Q: The target is the putative HNH nuclease YajD: MSAQWHGWYSLPVWTGDLRPNQLMREPWCRECARRGIRTRATVVDHIQPHRGNWARFIDRDNLQSLCKSCHDRKTALEMAAEKRQNRGHF

The starting nanobody, numbered sequentially along its chain, is: QVQLQESGGGLVQAGGSLRLSCTVSGRALNTGAMGWFRQAAGKGREFVAAMDLFIGSTYHTDSVKGRFTISKDSAKNTMYLQMNSLKPEDTAVYYCAHGTLVLSPYLASLYDNWGQGTQVTVSS

A: Every structure and binding verdict here comes from computation, not from experiment.

Q: The first design changes the binder's F to Y at position 54, where the phenylalanine grazes target A33 and R34. Which is predicted to bind more tightly, this or the starting incumbent?

A: Neither; they look equivalent. The tyrosine makes no lasting target contact. Only improvements are carried forward, so the incumbent stays.

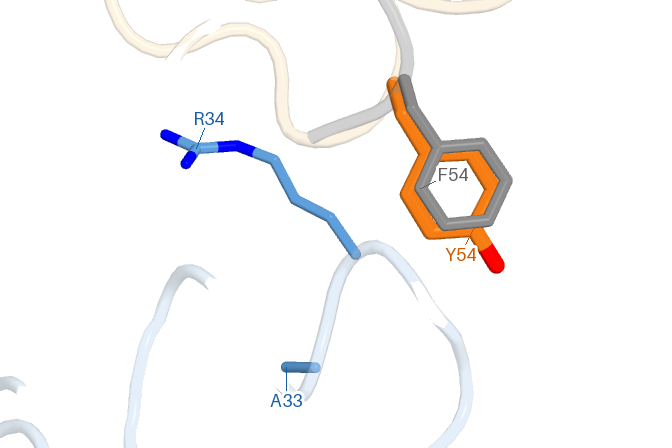
F to Y at position 54 beside target A33 and R34, with the old side chain gray, the new one orange and target residues blue. Each close-up shows one of several predicted models, with close polar atoms joined by dashes; some don't hold up in repeat predictions, and the text doesn't count them.

Q: Gain, loss or no change from V to E at position 102 with L to V at position 107? V102 rests against target R34, and L107 against target E78 and A81.

A: A predicted loss. No reliable binding pose emerges, so the new contacts are unknown. Placing an acid near the target's arginine is evidently not enough in this pair.

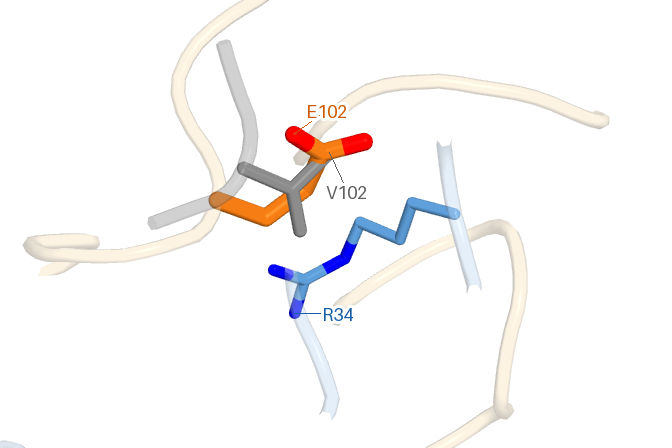
V to E at position 102, with target R34.

Q: Briefly, T to G at position 100 and binding? The threonine has no stable target contact.

A: No predicted effect. Glycine makes none either, which suggests this side chain is dispensable.

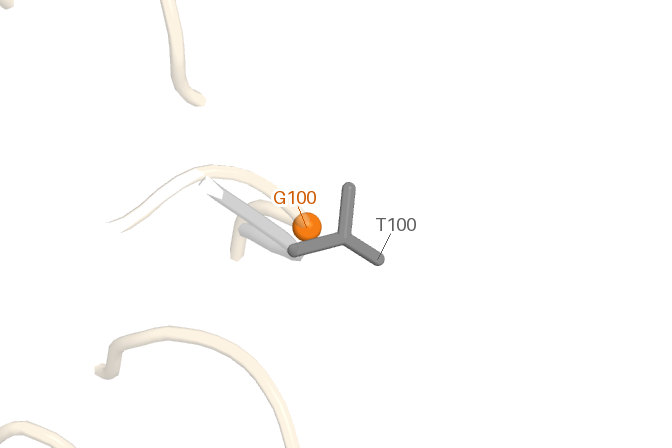
T to G at position 100, with no target residue nearby.

Q: Take L to W at position 101 with Y to L at position 106. L101 brushes target R73, while Y106 lies against target I47, Q48, P49 and E78, hydrogen-bonding to the last. Does this design or the incumbent bind more tightly?

A: The incumbent is predicted to. The design has no dependable pose. Losing the tyrosine's ring and hydroxyl is a plausible cause, though the bulky tryptophan may contribute.

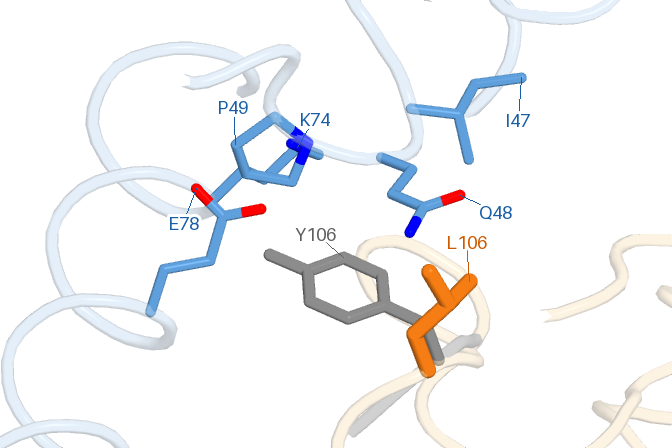
Y to L at position 106, with target I47, Q48, P49, K74 and E78.

Q: Gain, loss or no change from A to S at position 28 with A to P at position 108? Neither alanine consistently touches the target.

A: No change in the prediction. The new residues also stay out of steady contact, probably explaining the tolerance.

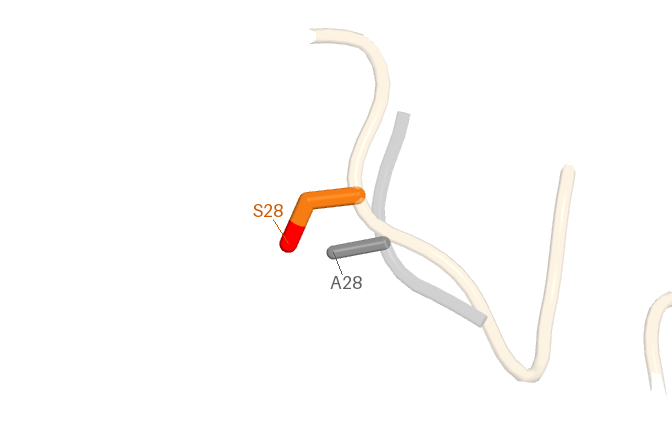
A to S at position 28, with no target residue in range.

Q: What about binding after V to Q at position 102 with L to W at position 107? The valine meets target R34, and the leucine target E78 and A81.

A: It is predicted to suffer badly, and no trustworthy pose is found. Tryptophan may be too large to lie against that target helix, but the glutamine could also be responsible.

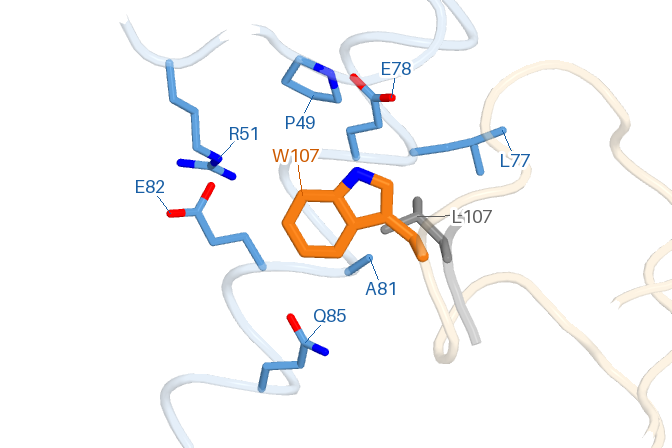
L to W at position 107, with target residues including L77, E78 and A81.

Q: Compare S to A at position 104 with the incumbent. The serine lightly touches target K74 and E78. Which binds more tightly?

A: The alanine design, by prediction, and it becomes the incumbent. A104 sits against target K74. A methyl group probably suits the lysine's hydrocarbon stem better than a hydroxyl, which is costly to shield from water.

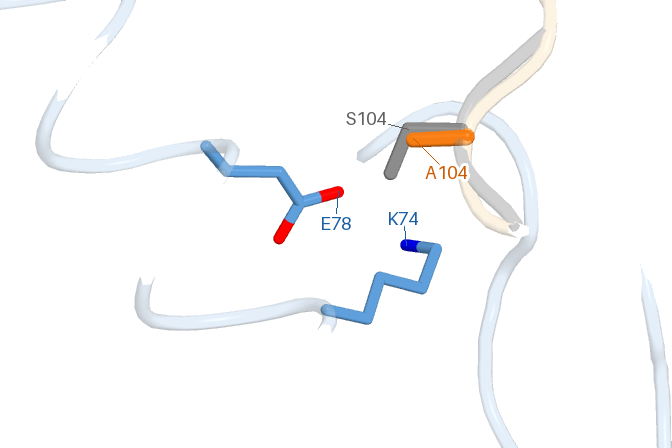
S to A at position 104, with target K74 and E78.

Q: Gain, loss or no change from S to W at position 57 with Y to F at position 59? The serine just reaches target R30, and the tyrosine leans on target I47.

A: A predicted gain, and both replacements are kept. W57 covers target E26 and R30, while F59 nestles among target I47, Q48, D61 and N62. Binder K65 adds packing and a salt bridge with target D61, though binder H60 loses a backbone hydrogen bond to target Q48. Broader aromatic packing likely helps, but neither replacement can take sole credit.

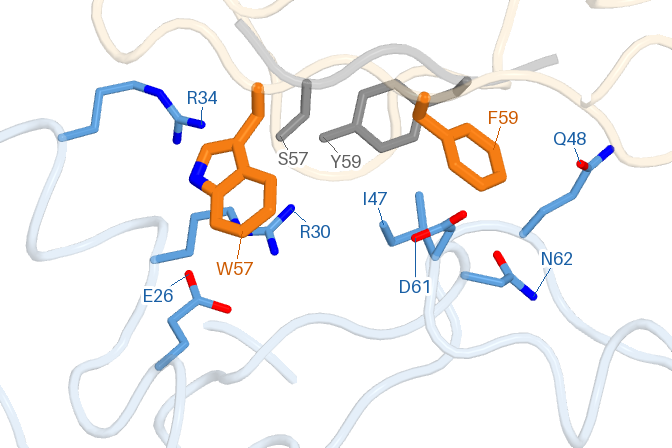
S to W at position 57 and Y to F at position 59, with target residues including E26, R30, I47 and Q48.

Q: Briefly, W to R at position 57 and binding? The tryptophan lies across target E26 and R30.

A: It greatly impairs predicted binding. The arginine hydrogen-bonds to the backbone of target L63 but sits close to target R25 and R30, whose positive charges probably repel it. Binder F59 also loses target Q48, D61 and N62, although binder L101 gains packing with target R73.

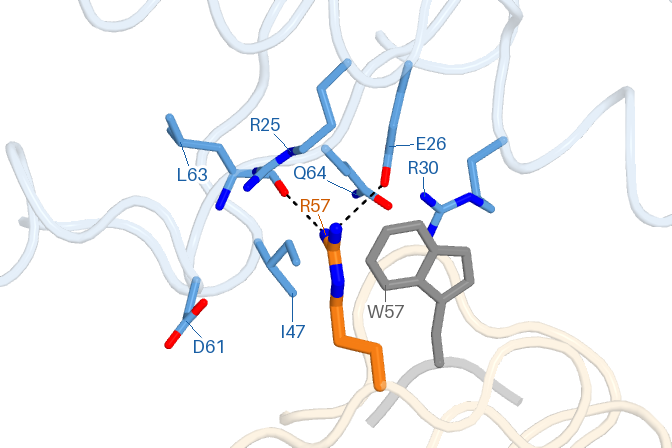
W to R at position 57, with target residues including R25, E26, R30 and L63.

Q: Consider F to R at position 59 with L to F at position 107. F59 contacts target I47, Q48, D61 and N62, and L107 contacts target L77, E78 and A81. Which holds tighter, design or incumbent?

A: The incumbent, by a wide computed margin. R59 hydrogen-bonds to target Q48 and forms a salt bridge with target D59, but approaches target R56, and binder K65 loses its bridge to target D61. F107 meets target E78, A81, E82 and Q85. Repulsion and lost packing may outweigh the new contacts.

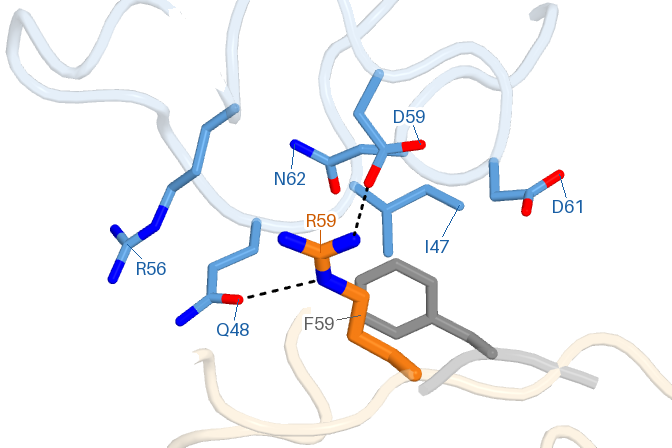
F to R at position 59, with target residues including Q48, R56 and D59.

Q: Gain, loss or no change from W to Q at position 57 with L to H at position 107? The tryptophan covers target E26 and R30, and the leucine target L77, E78 and A81.

A: A large predicted loss, with no pose reliable enough to inspect. Making both packing residues more polar may weaken two separate patches at once.

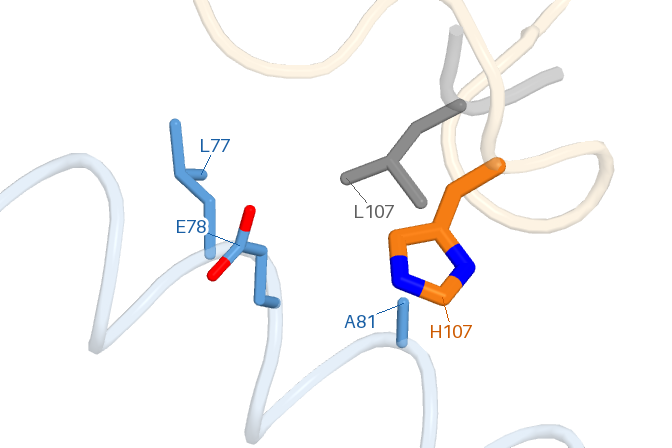
L to H at position 107, with target L77, E78 and A81.

Q: From those same contacts, what do W to Y at position 57 and L to A at position 107 do to binding?

A: They impair it in the model. Y57 keeps target R30 but not E26, and A107 only skims target A81. Binder A104 loses its packing with target K74, and binder L110 shifts from target L77 to A81. The smaller side chains probably bury too little surface.

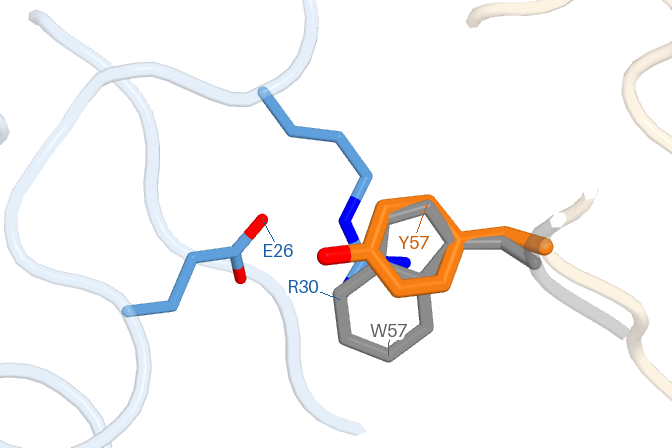
W to Y at position 57, with target E26 and R30.

Q: Compare the incumbent with W to D at position 57 plus S to K at position 109. W57 rests on target E26 and R30, and S109 grazes target A81 and R84. Which binds more tightly?

A: The prediction strongly favors the incumbent. D57 forms a salt bridge with target R30, while K109 presses against the similarly charged target R84. The bridge seemingly cannot offset the missing ring and the added repulsion together.

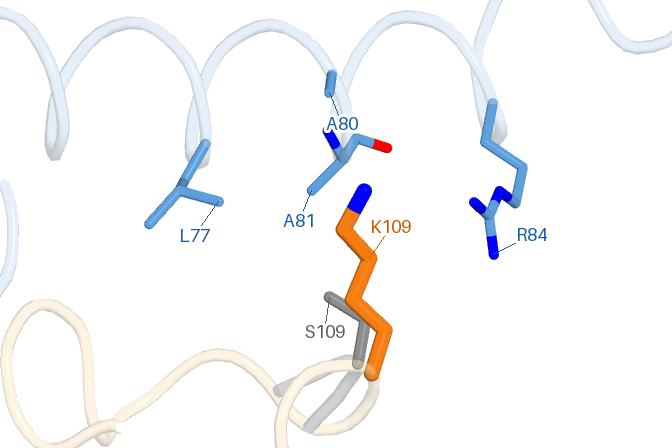
S to K at position 109, with target L77, A80, A81 and R84.

Q: Gain, loss or no change from F to W at position 59 with S to N at position 109? F59 sits among target I47, Q48, D61 and N62, and S109 brushes target A81 and R84.

A: A large computed loss. W59 retains only target I47, N109 keeps the serine's faint contacts, and binder F54 loses its packing with target R34. The larger ring may fit poorly, though its effect is not isolated.

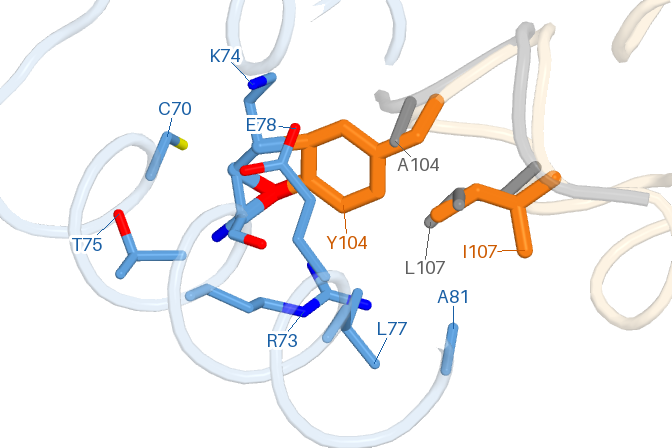
F to W at position 59, with target R30, I47, Q48, D61 and N62.

Q: Briefly, I to P at position 55 and binding? The isoleucine skims target R30 and R34.

A: No effect is predicted. Proline still grazes target R34, while binder F54 loses its packing there, suggesting that contact matters little.

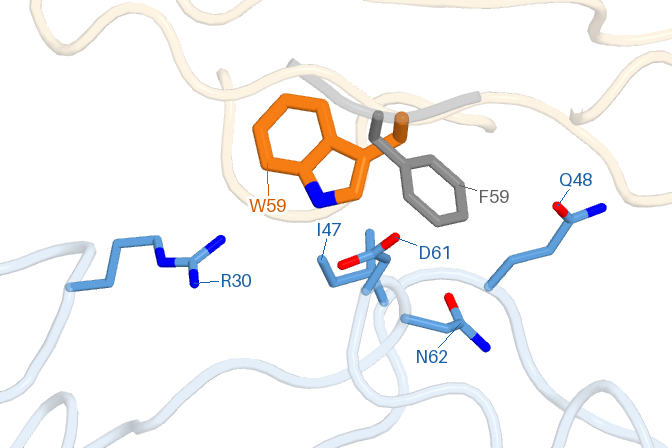
I to P at position 55, with target R30 and R34.

Q: Take F to Y at position 59 with A to V at position 104. F59 meets target I47, Q48, D61 and N62, and A104 meets target K74. Is this or the incumbent the tighter binder?

A: The incumbent, as modelled. Y59 keeps the packing and adds hydrogen bonds to target Q48 and N62, and V104 reaches target K74, L77 and E78. Binder S109 gains a hydrogen bond to target R84, while binder L103 loses a backbone one to target Q64. These mostly richer contacts do not explain the decline.

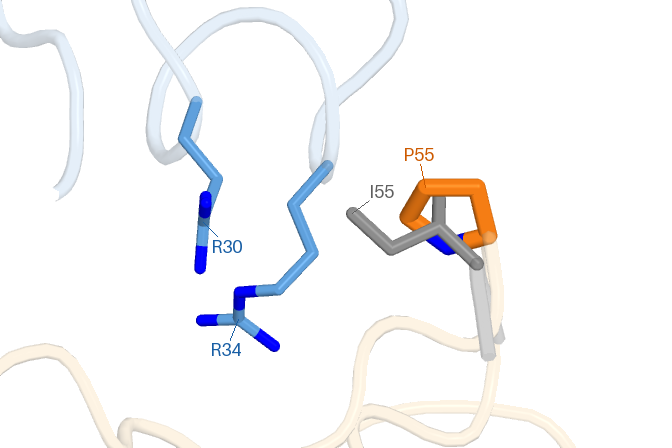
F to Y at position 59, with target I47, Q48, D61 and N62.

Q: Gain, loss or no change from F to G at position 54 with P to L at position 105? The phenylalanine lies against target R34, and the proline against target I47.

A: A predicted gain, making this the incumbent. G54 has no stable target contact and L105 only brushes target I47, which binder W57 now packs against. Binder L103 loses its backbone hydrogen bond to target Q64. More flexible loops might let the tryptophan settle differently, but the contacts give no clear explanation, and the two replacements cannot be separated.

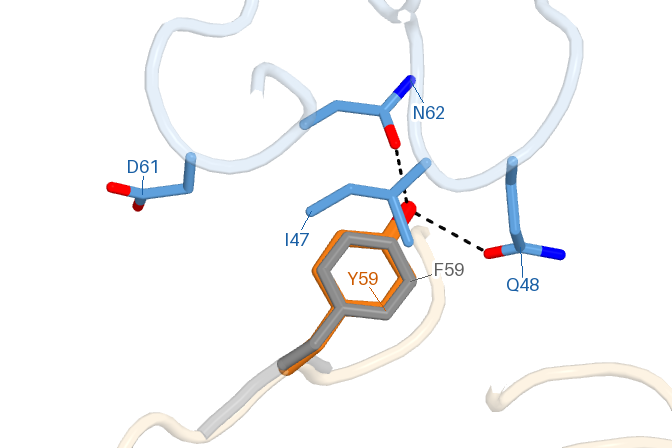
F to G at position 54, with target R34.

Q: Briefly, W to A at position 57 with A to S at position 104, and binding? W57 rests on target R30 and I47, and A104 now only grazes target K74 and L77.

A: They sharply impair predicted binding. A57 scarcely reaches target R30, S104 brushes target K74 and E78, and binder L107 loses target L77. The pair removes a large packing surface and reverses an earlier gain, so both replacements probably contribute.

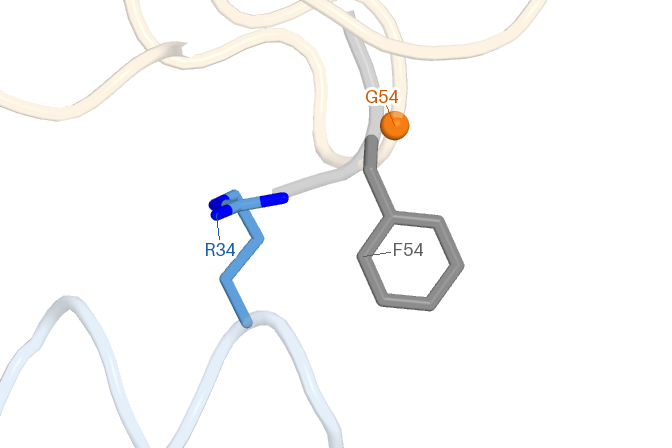
W to A at position 57, with target R30 and I47.

Q: One design falls earlier in the order, directly after the aspartate and lysine pair: A to Y at position 104 with L to I at position 107. A104 there rests on target K74, and L107 on target L77, E78 and A81. Which binds more tightly, that design or the incumbent at that stage?

A: The incumbent, by a wide predicted margin. The design yields no reliable pose. Tyrosine may crowd the target helix, though the branching of isoleucine could matter too.

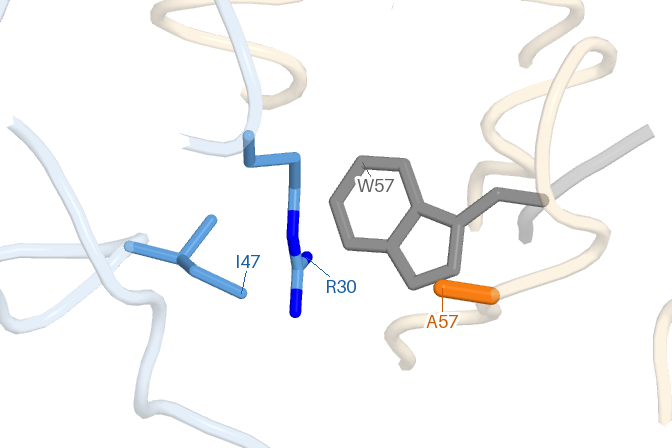
A to Y at position 104 and L to I at position 107, with target residues including K74, L77, E78 and A81.

Q: Which design is best overall?

A: The one carrying G54, W57, F59, A104 and L105, predicted to bind far better than the start, with a confidently modelled interface: QVQLQESGGGLVQAGGSLRLSCTVSGRALNTGAMGWFRQAAGKGREFVAAMDLGIGWTFHTDSVKGRFTISKDSAKNTMYLQMNSLKPEDTAVYYCAHGTLVLALYLASLYDNWGQGTQVTVSS

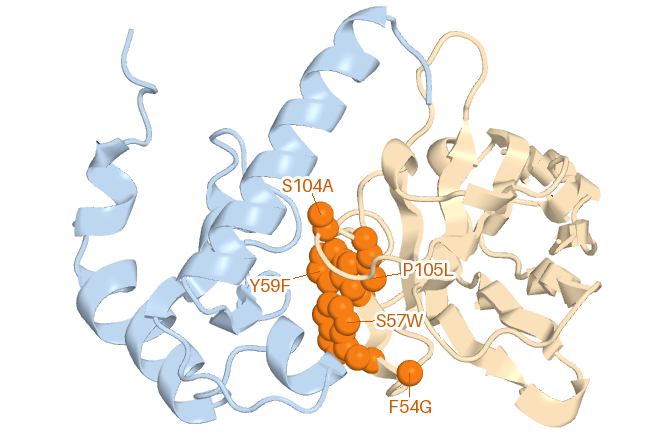
The final complex, with the target pale blue, the binder pale orange and the changed side chains as orange spheres.

Q: What does this target want from a binder?

A: The predictions favor tryptophan at position 57 against target R30 and I47, phenylalanine at 59 among target I47, Q48 and N62, and a small, nonpolar alanine at 104. They favor keeping binder V102 on target R34, Y106 between the target's I47 loop and E78, and L107 along the target helix, although those three change only in pairs. Binder L103 and L110 add packing, and binder D62 and K65 form salt bridges, but none is tested by replacement.

Positions 28, 55, 100 and 108 appear tolerant. The predictions disfavor positive charge near the target's arginines, smaller residues at 57, and designs that enlarge 59 or 104 or give up the leucine at 107.